# A nanobody against the quinol monooxygenase YgiN

The starting design was a nanobody (VHH) that sat with all three of its CDR loops against the quinol monooxygenase YgiN from Actinomycetes. Residues are numbered sequentially along each chain, not by an antibody scheme.

Starting nanobody: QLQLVESGGGLVQAGGSMRLSCAASGFSDDYIYGWHRQAPGKQRELVAKIWGVWISYDDSVKGRFTISRDNTKNTVYLQMNSLKVEDTAVYYCAAKNMVSPRGKTYWGQGTQVTVSS

Target sequence: MTEPLVLVATMVAKPGQEELVEKTLTAALPAVHAEPGCLRYALHRKAGTTGEFVMIEKWASQEALGAHMKGAAMREVGTTLAQALTGPPHLVFLDALPAGDLNAGAH

The two are predicted to dock like this:
């Protein structure tokens, strides 16, 4: 049985590109949410910044995340983001430690 | 058993050009690929990396080196122009699966680049 993947992706916009990055990522959300195995894909801005964005993600499997990375939504936004971000997204994979309330203690 | 095989190194005069190749078995777009180098007496350092459309370079090689990828041949290239004696090093290809939470970095055996003045 394939375990779900939970990860945090951080993206830093180049100076002057913050609005473009936000709009580009926001516009991609409906397509990504429709992708098979997308369990969570929630866009955030790091508090106190204008151009540091955080995507909190959960994918049903490694295969689902791989398909997302190669998928049409990411290809569509990829050229814009490659020009507008300071570098590739920084990914941190997380191991869940579920405890307590089933909703509040699990992502 | 991912294998990376570098080729294309050798001796070149300063100001010259050289292209390194890294052939990989079974690679996909899930991998980030990089070139690292290790000069005598120094730590191995990142030179360039490519992940999909994302490319980055160490400042010391920007404008002179170009990383590229041919997905039909599972090969990553490093085009090195305007070479300097300081570029002399063993160059290593590296790959890491970015969609695997515990993916390890695979390394080639390296290819020597020697830039003579």

CDR2 supplied a hydrophobic face. Its W51 lay against target M69, P88 and L91, and its V53 against target G78 and A82. Binder W54 spanned target helix residues L81 and A82 and loop residues L85, G87, P88 and P89. In CDR1, D29 touched target K70 and formed a salt bridge with target R75. In CDR3, V99 met target helix residues Q62, L65 and G66, P101 rested on target strand residues L5 and F93, and R102 paired with target D95.

All structures and outcomes here came from predictions and computed interface scores, not from measurements. Each design was made from the running best and compared with it.

## Contacts across the three loops

The first design combined W51L, N97D and P101G, and predicted affinity decreased. The nanobody could no longer be placed reliably on the target. Leucine offered less surface than the tryptophan that had covered target M69, P88 and L91, and glycine removed the ring that had met target L5 and F93. Binder N97 had only grazed target Q62. Lost packing was a plausible cause, but no single swap could be blamed.

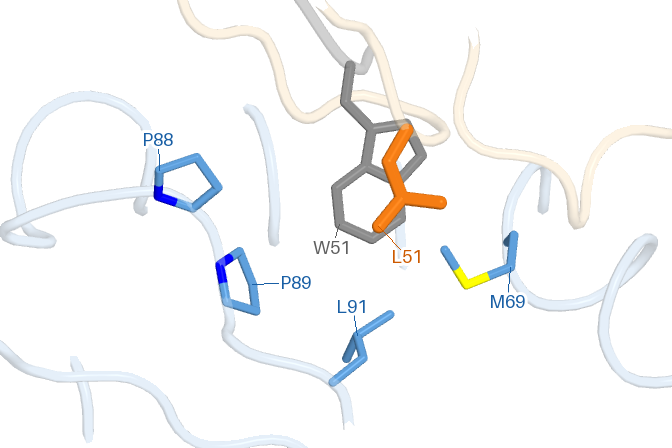
W51L beside target M69, P88, P89 and L91, with the old side chain in gray, the new one in orange and target residues in blue. Dashes in these pictures mark polar contacts in a single prediction; a bond that most other predictions lack is treated as absent in the text.

The next design, D29M with S100G, was predicted to weaken binding. Methionine removed the charge that had paired with target R75, while glycine replaced a serine that had only brushed target Q62 and F93. No dependable binding geometry emerged, so the missing charge and a more flexible CDR3 both remained possible explanations.

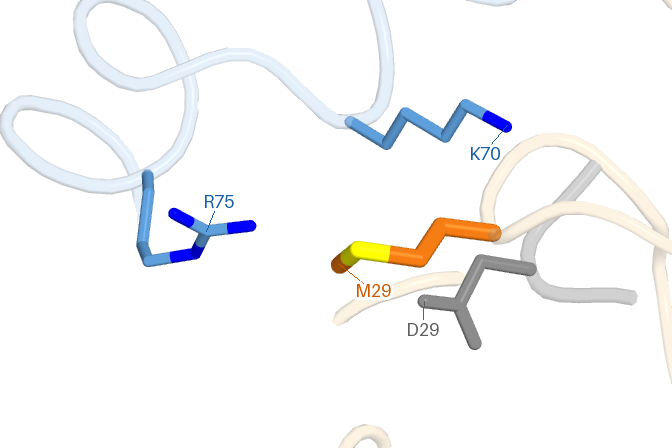
D29M with target K70 and R75.

Pairing P101A with R102L gave a design that was inferior by the score. Its position on the target was uncertain. Leucine could not reproduce the salt bridge to target D95, and alanine lacked the proline ring that had lain on target L5 and F93. Either change could have loosened the hold of CDR3 on the strands.

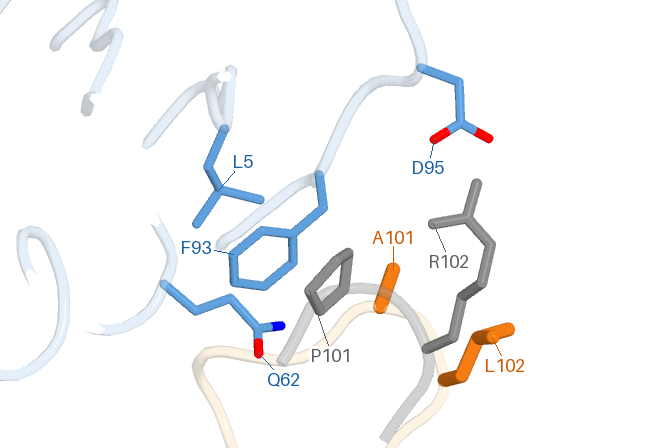
P101A and R102L near target L5, Q62, F93 and D95.

R102N alone was predicted to destabilize the complex. Again the model settled on no clear arrangement, and this time the effect belonged to one position. Asparagine is polar but short and neutral, so it may have been unable to engage target D95 as arginine had. The starting design remained the running best.

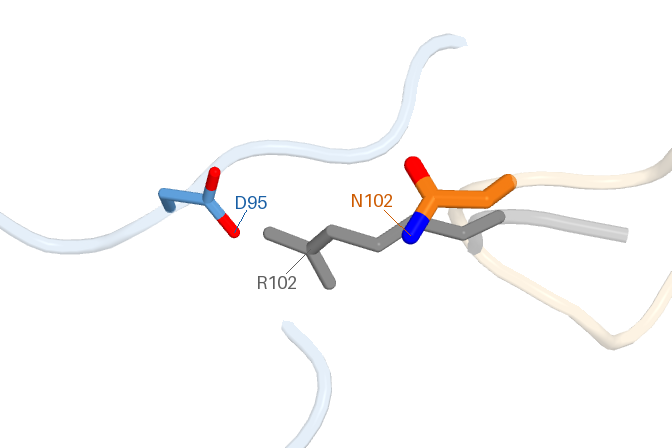
R102N with target D95.

With I32F, S100D and R102Y together, predicted affinity increased greatly. Binder Y102 lay against target D95 and hydrogen-bonded to it, replacing the salt bridge. Binder D100 settled against target Q62, which serine had scarcely reached, while binder V99 lost contact with target G66. Position 32 made no steady target contact before or after.

Tyrosine can present a hydrogen-bond donor on a rigid ring, which may have suited the target carboxylate, although the gain could not be divided among the swaps. All three were carried forward in the new running best.

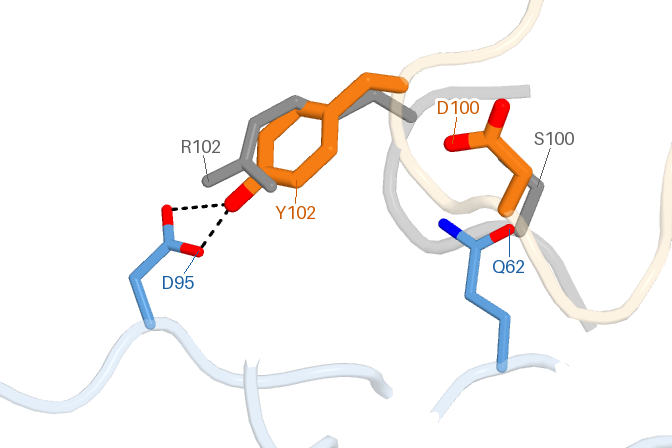
R102Y and S100D with target Q62 and D95.

## CDR2 and CDR1 along the helices

The design carrying W51F and G52L was predicted to bind more tightly. Phenylalanine kept the contact with target M69 that tryptophan had made in the running best. Leucine reached target K70, where glycine had made no steady contact, and binder V99 gained contact with target Q62. A lysine's hydrocarbon stem can support nonpolar packing, so the added leucine may have helped, but neither swap was tested alone. Both joined the running best.

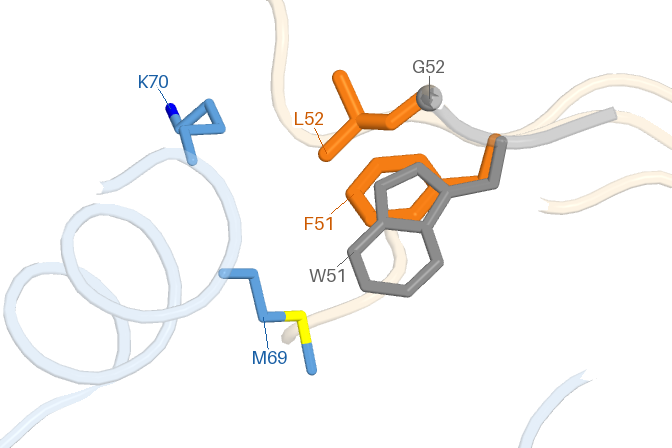
W51F and G52L beside target M69 and K70.

W54I was predicted to weaken binding severely. The tryptophan had covered target G78, L81, A82, L85, P88 and P89, whereas isoleucine reached only target G87 and P88. Binder D100 also lost a hydrogen bond to target Q62. New contacts from binder K49 to target P88 and from binder P101 to target L5 did not compensate. The site appeared to need a side chain broad enough to bridge helix and loop.

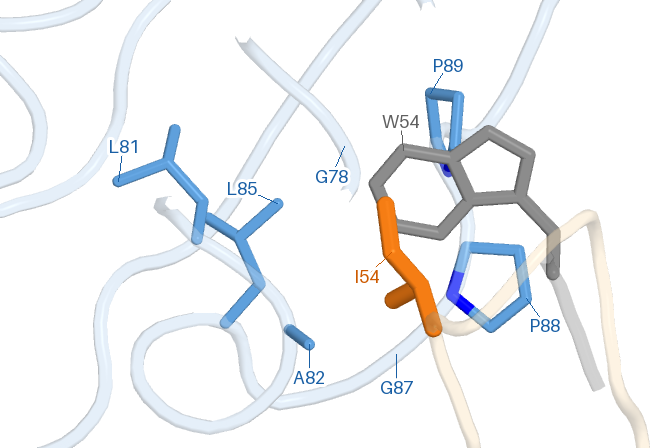
W54I among target G78, L81, A82, L85, G87, P88 and P89.

In CDR1, D29W made the design far inferior by the score. Both side chains lay against target K70, so the contacts alone did not explain the drop. One possibility was that a small acidic residue suited the positively charged surroundings better than a bulky neutral ring.

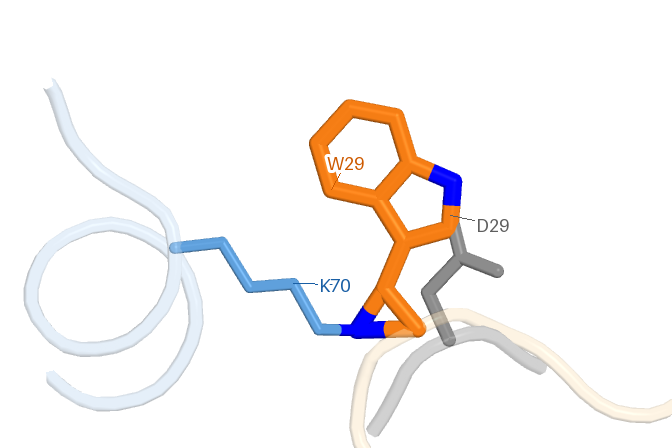
D29W beside target K70.

## The strands and the adjoining loop

P101K was predicted to destabilize the complex markedly. Lysine retained the contact with target F93, added one with target L5 and formed a salt bridge with target D95, but binder D100 lost its hydrogen bond to target Q62. Proline restricts the backbone, and its value may have lain in shaping CDR3. Extra local contacts did not guarantee a better design.

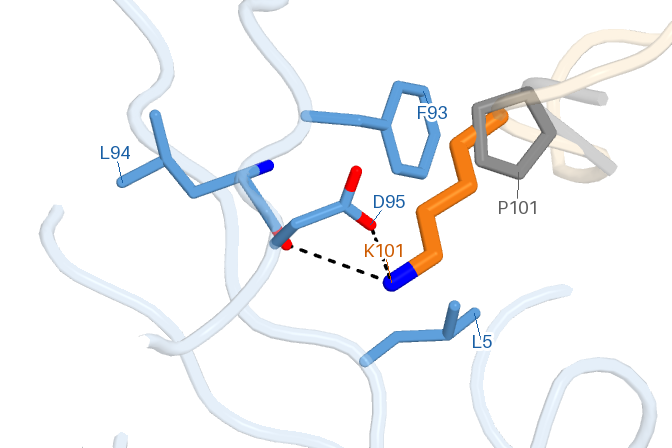
P101K with target L5, F93, L94 and D95.

At the neighboring position, Y102V decreased predicted affinity sharply. Valine made no steady target contact, giving up both the packing and the hydrogen bond with target D95. The bond from binder D100 to target Q62 disappeared as well. A short nonpolar side chain seemed to have neither the reach nor the chemistry for this acidic site.

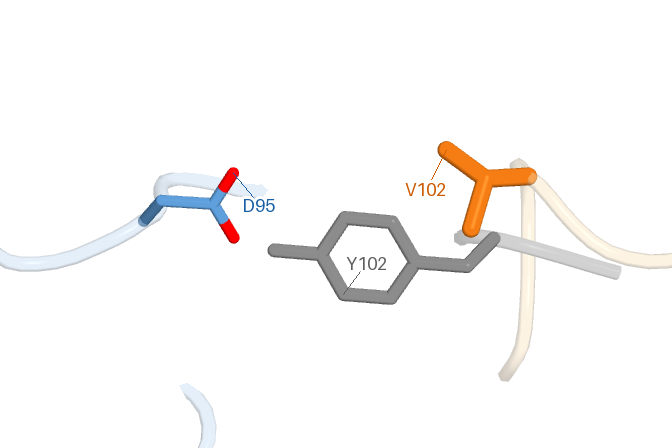
Y102V with target D95.

A design with W54Y and P101S was predicted to bind more weakly. Tyrosine held on to target L81, A82, P88 and P89 but not G78 or L85, and serine still touched target F93. Binder L52 shifted from target K70 to M69, while target Q62 lost its packing with binder V99 and its hydrogen bond with binder D100. The smaller aromatic ring, a looser CDR3 or both could have been responsible.

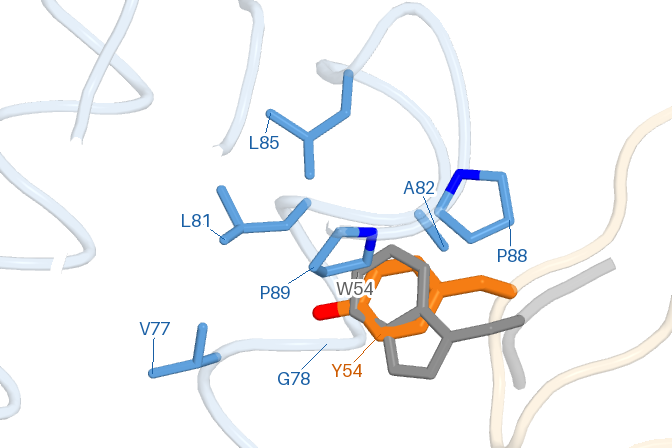
W54Y among target V77, G78, L81, A82, L85, P88 and P89.

Y102H left predicted affinity essentially unchanged. Histidine preserved the hydrogen bond to target D95, though not the packing against it. Set beside the valine and asparagine results, this suggested that a polar group able to reach the carboxylate mattered more than tyrosine itself. The running best kept Y102.

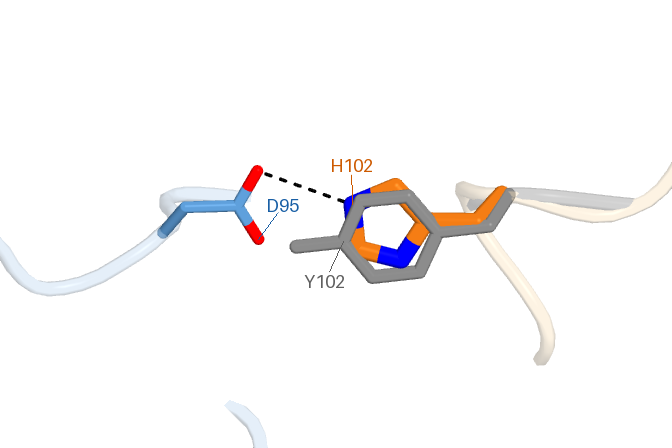
Y102H with target D95.

P101A, now made alone, was inferior by the score. Alanine still touched target F93, but binder V99 no longer lay against target Q62, and binder D100 lost its hydrogen bond there. Lysine, serine and alanine at position 101 had each been accompanied by loss of that bond, supporting the inference that proline helped position its neighbors.

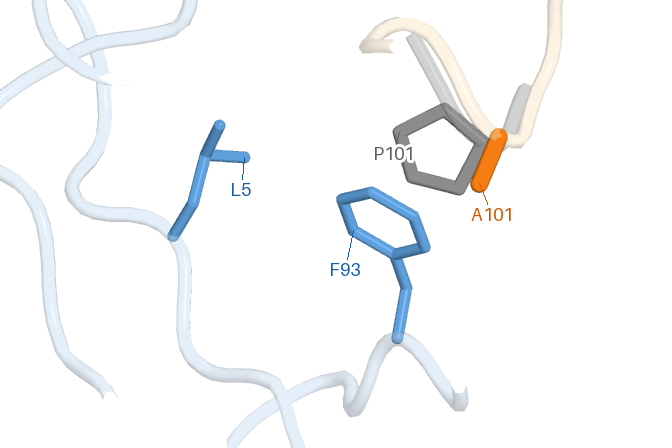
P101A beside target L5 and F93.

## CDR2 and CDR3 around the helical face

Combining V53W, D100K and P101G decreased predicted affinity greatly. No reliable complex was obtained. Tryptophan may have been too large where valine had fitted against target G78. Lysine reversed the charge of the residue that had hydrogen-bonded to target Q62, and glycine removed the proline over target F93. These possible costs could not be separated.

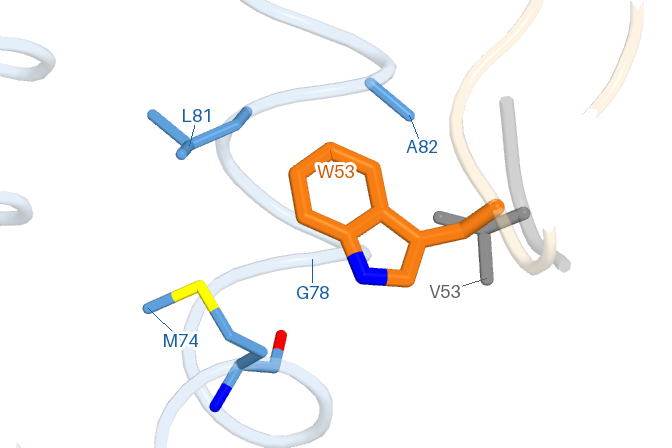
V53W near target M74, G78, L81 and A82.

The single swap M98F was predicted to strengthen binding. Methionine had touched target M69 and L91, whereas phenylalanine lay against target M69 and K70. Around it, binder L52 moved from target K70 to M69, binder V99 left target M69, and binder D100 lost its hydrogen bond to target Q62.

A flat, rigid ring may have fitted this helix surface better than a flexible chain. The result also showed that losing the bond to target Q62 did not necessarily make a design inferior. M98F was carried into the running best.

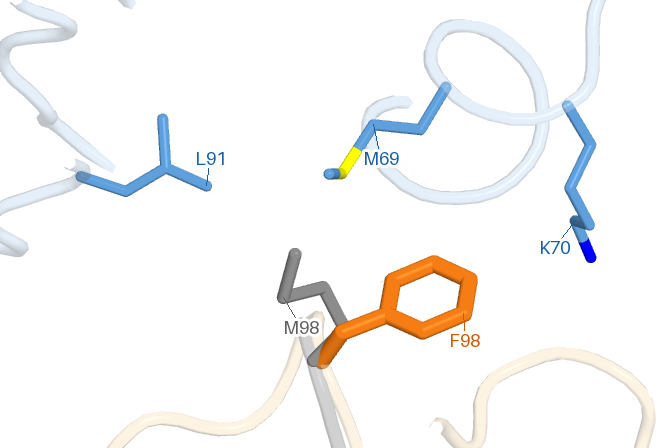
M98F with target M69, K70 and L91.

The design with D30S, I55P and P101A was predicted to bind far more weakly. Its placement could not be resolved. Serine removed the salt bridge between binder D30 and target K70, and alanine again replaced the proline on target F93. Binder I55 had made no steady target contact, but proline there might have distorted the backbone next to binder W54. Only P101A had been tested alone, on an earlier running best, so each swap's share was unknown.

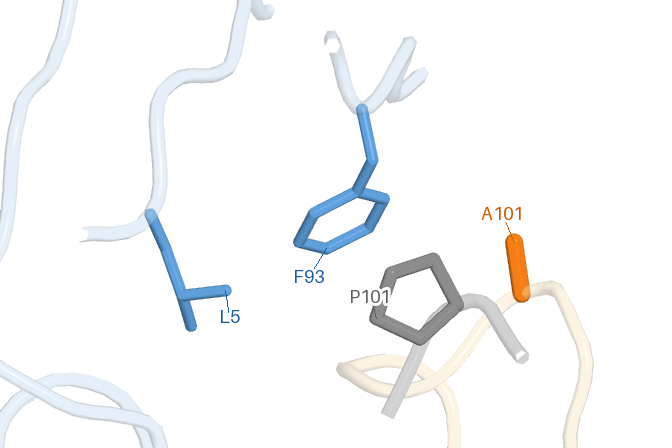
P101A near target L5 and F93.

V53R with D100K was predicted to destabilize the complex severely. The model gave no trustworthy arrangement from which to read new contacts. Valine had rested on target G78 and aspartate on target Q62, and both became long, positively charged residues. Crowding at position 53 would also have fitted the earlier tryptophan design, and repulsion from target K70 and R75 was another possibility. Neither swap was isolated.

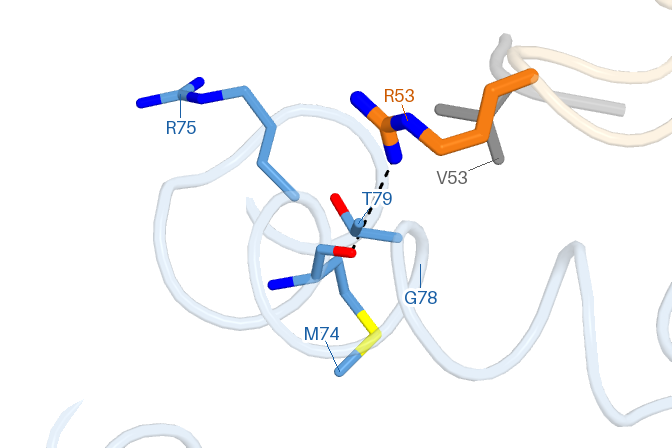
V53R near target M74, R75, G78 and T79.

## The interface as a whole

The best design overall carried I32F, W51F, G52L, M98F, S100D and R102Y, and was far superior to the starting design by the score. Its interface was predicted with confidence.

Final nanobody: QLQLVESGGGLVQAGGSMRLSCAASGFSDDYFYGWHRQAPGKQRELVAKIFLVWISYDDSVKGRFTISRDNTKNTVYLQMNSLKVEDTAVYYCAAKNFVDPYGKTYWGQGTQVTVSS

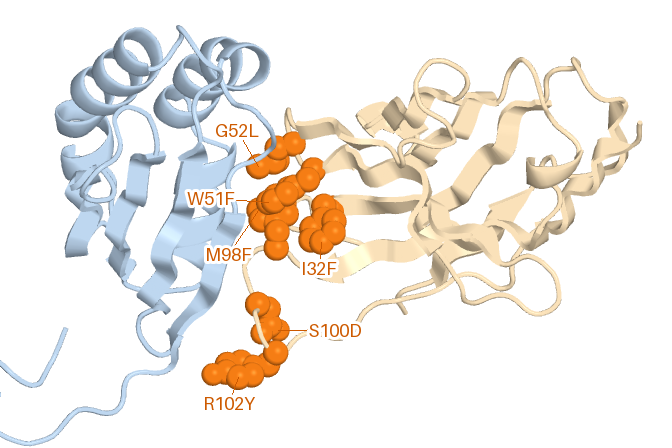
The whole final complex, with the target in pale blue, the binder in pale orange and side chains that differ from the start as orange spheres.

The predictions favored a hydrophobic center with polar partners at its edges. Binder F51, L52 and F98 gathered around target M69, with F51 also reaching target L91 and F98 reaching target K70. Of these, only F98 was shown to help on its own. Binder W54 provided the broad aromatic surface running from target L81 and A82 to L85, P88 and P89, while the compact binder V53 sat against target G78.

At one edge, the favored design kept acidic binder D29 and D30, both forming salt bridges with target K70. In CDR3, V99 and D100 met target Q62, and P101 rested on target F93, probably while holding the loop in shape. At binder position 102, the predictions favored a ring able to hydrogen-bond to target D95, either tyrosine or histidine.

The predictions argued against shrinking binder W54, replacing binder P101, putting tryptophan at position 29 or placing a short side chain at position 102. With less certainty, because those swaps came in combinations, they also disfavored removing the charge of binder D30, enlarging binder V53 and putting lysine at position 100.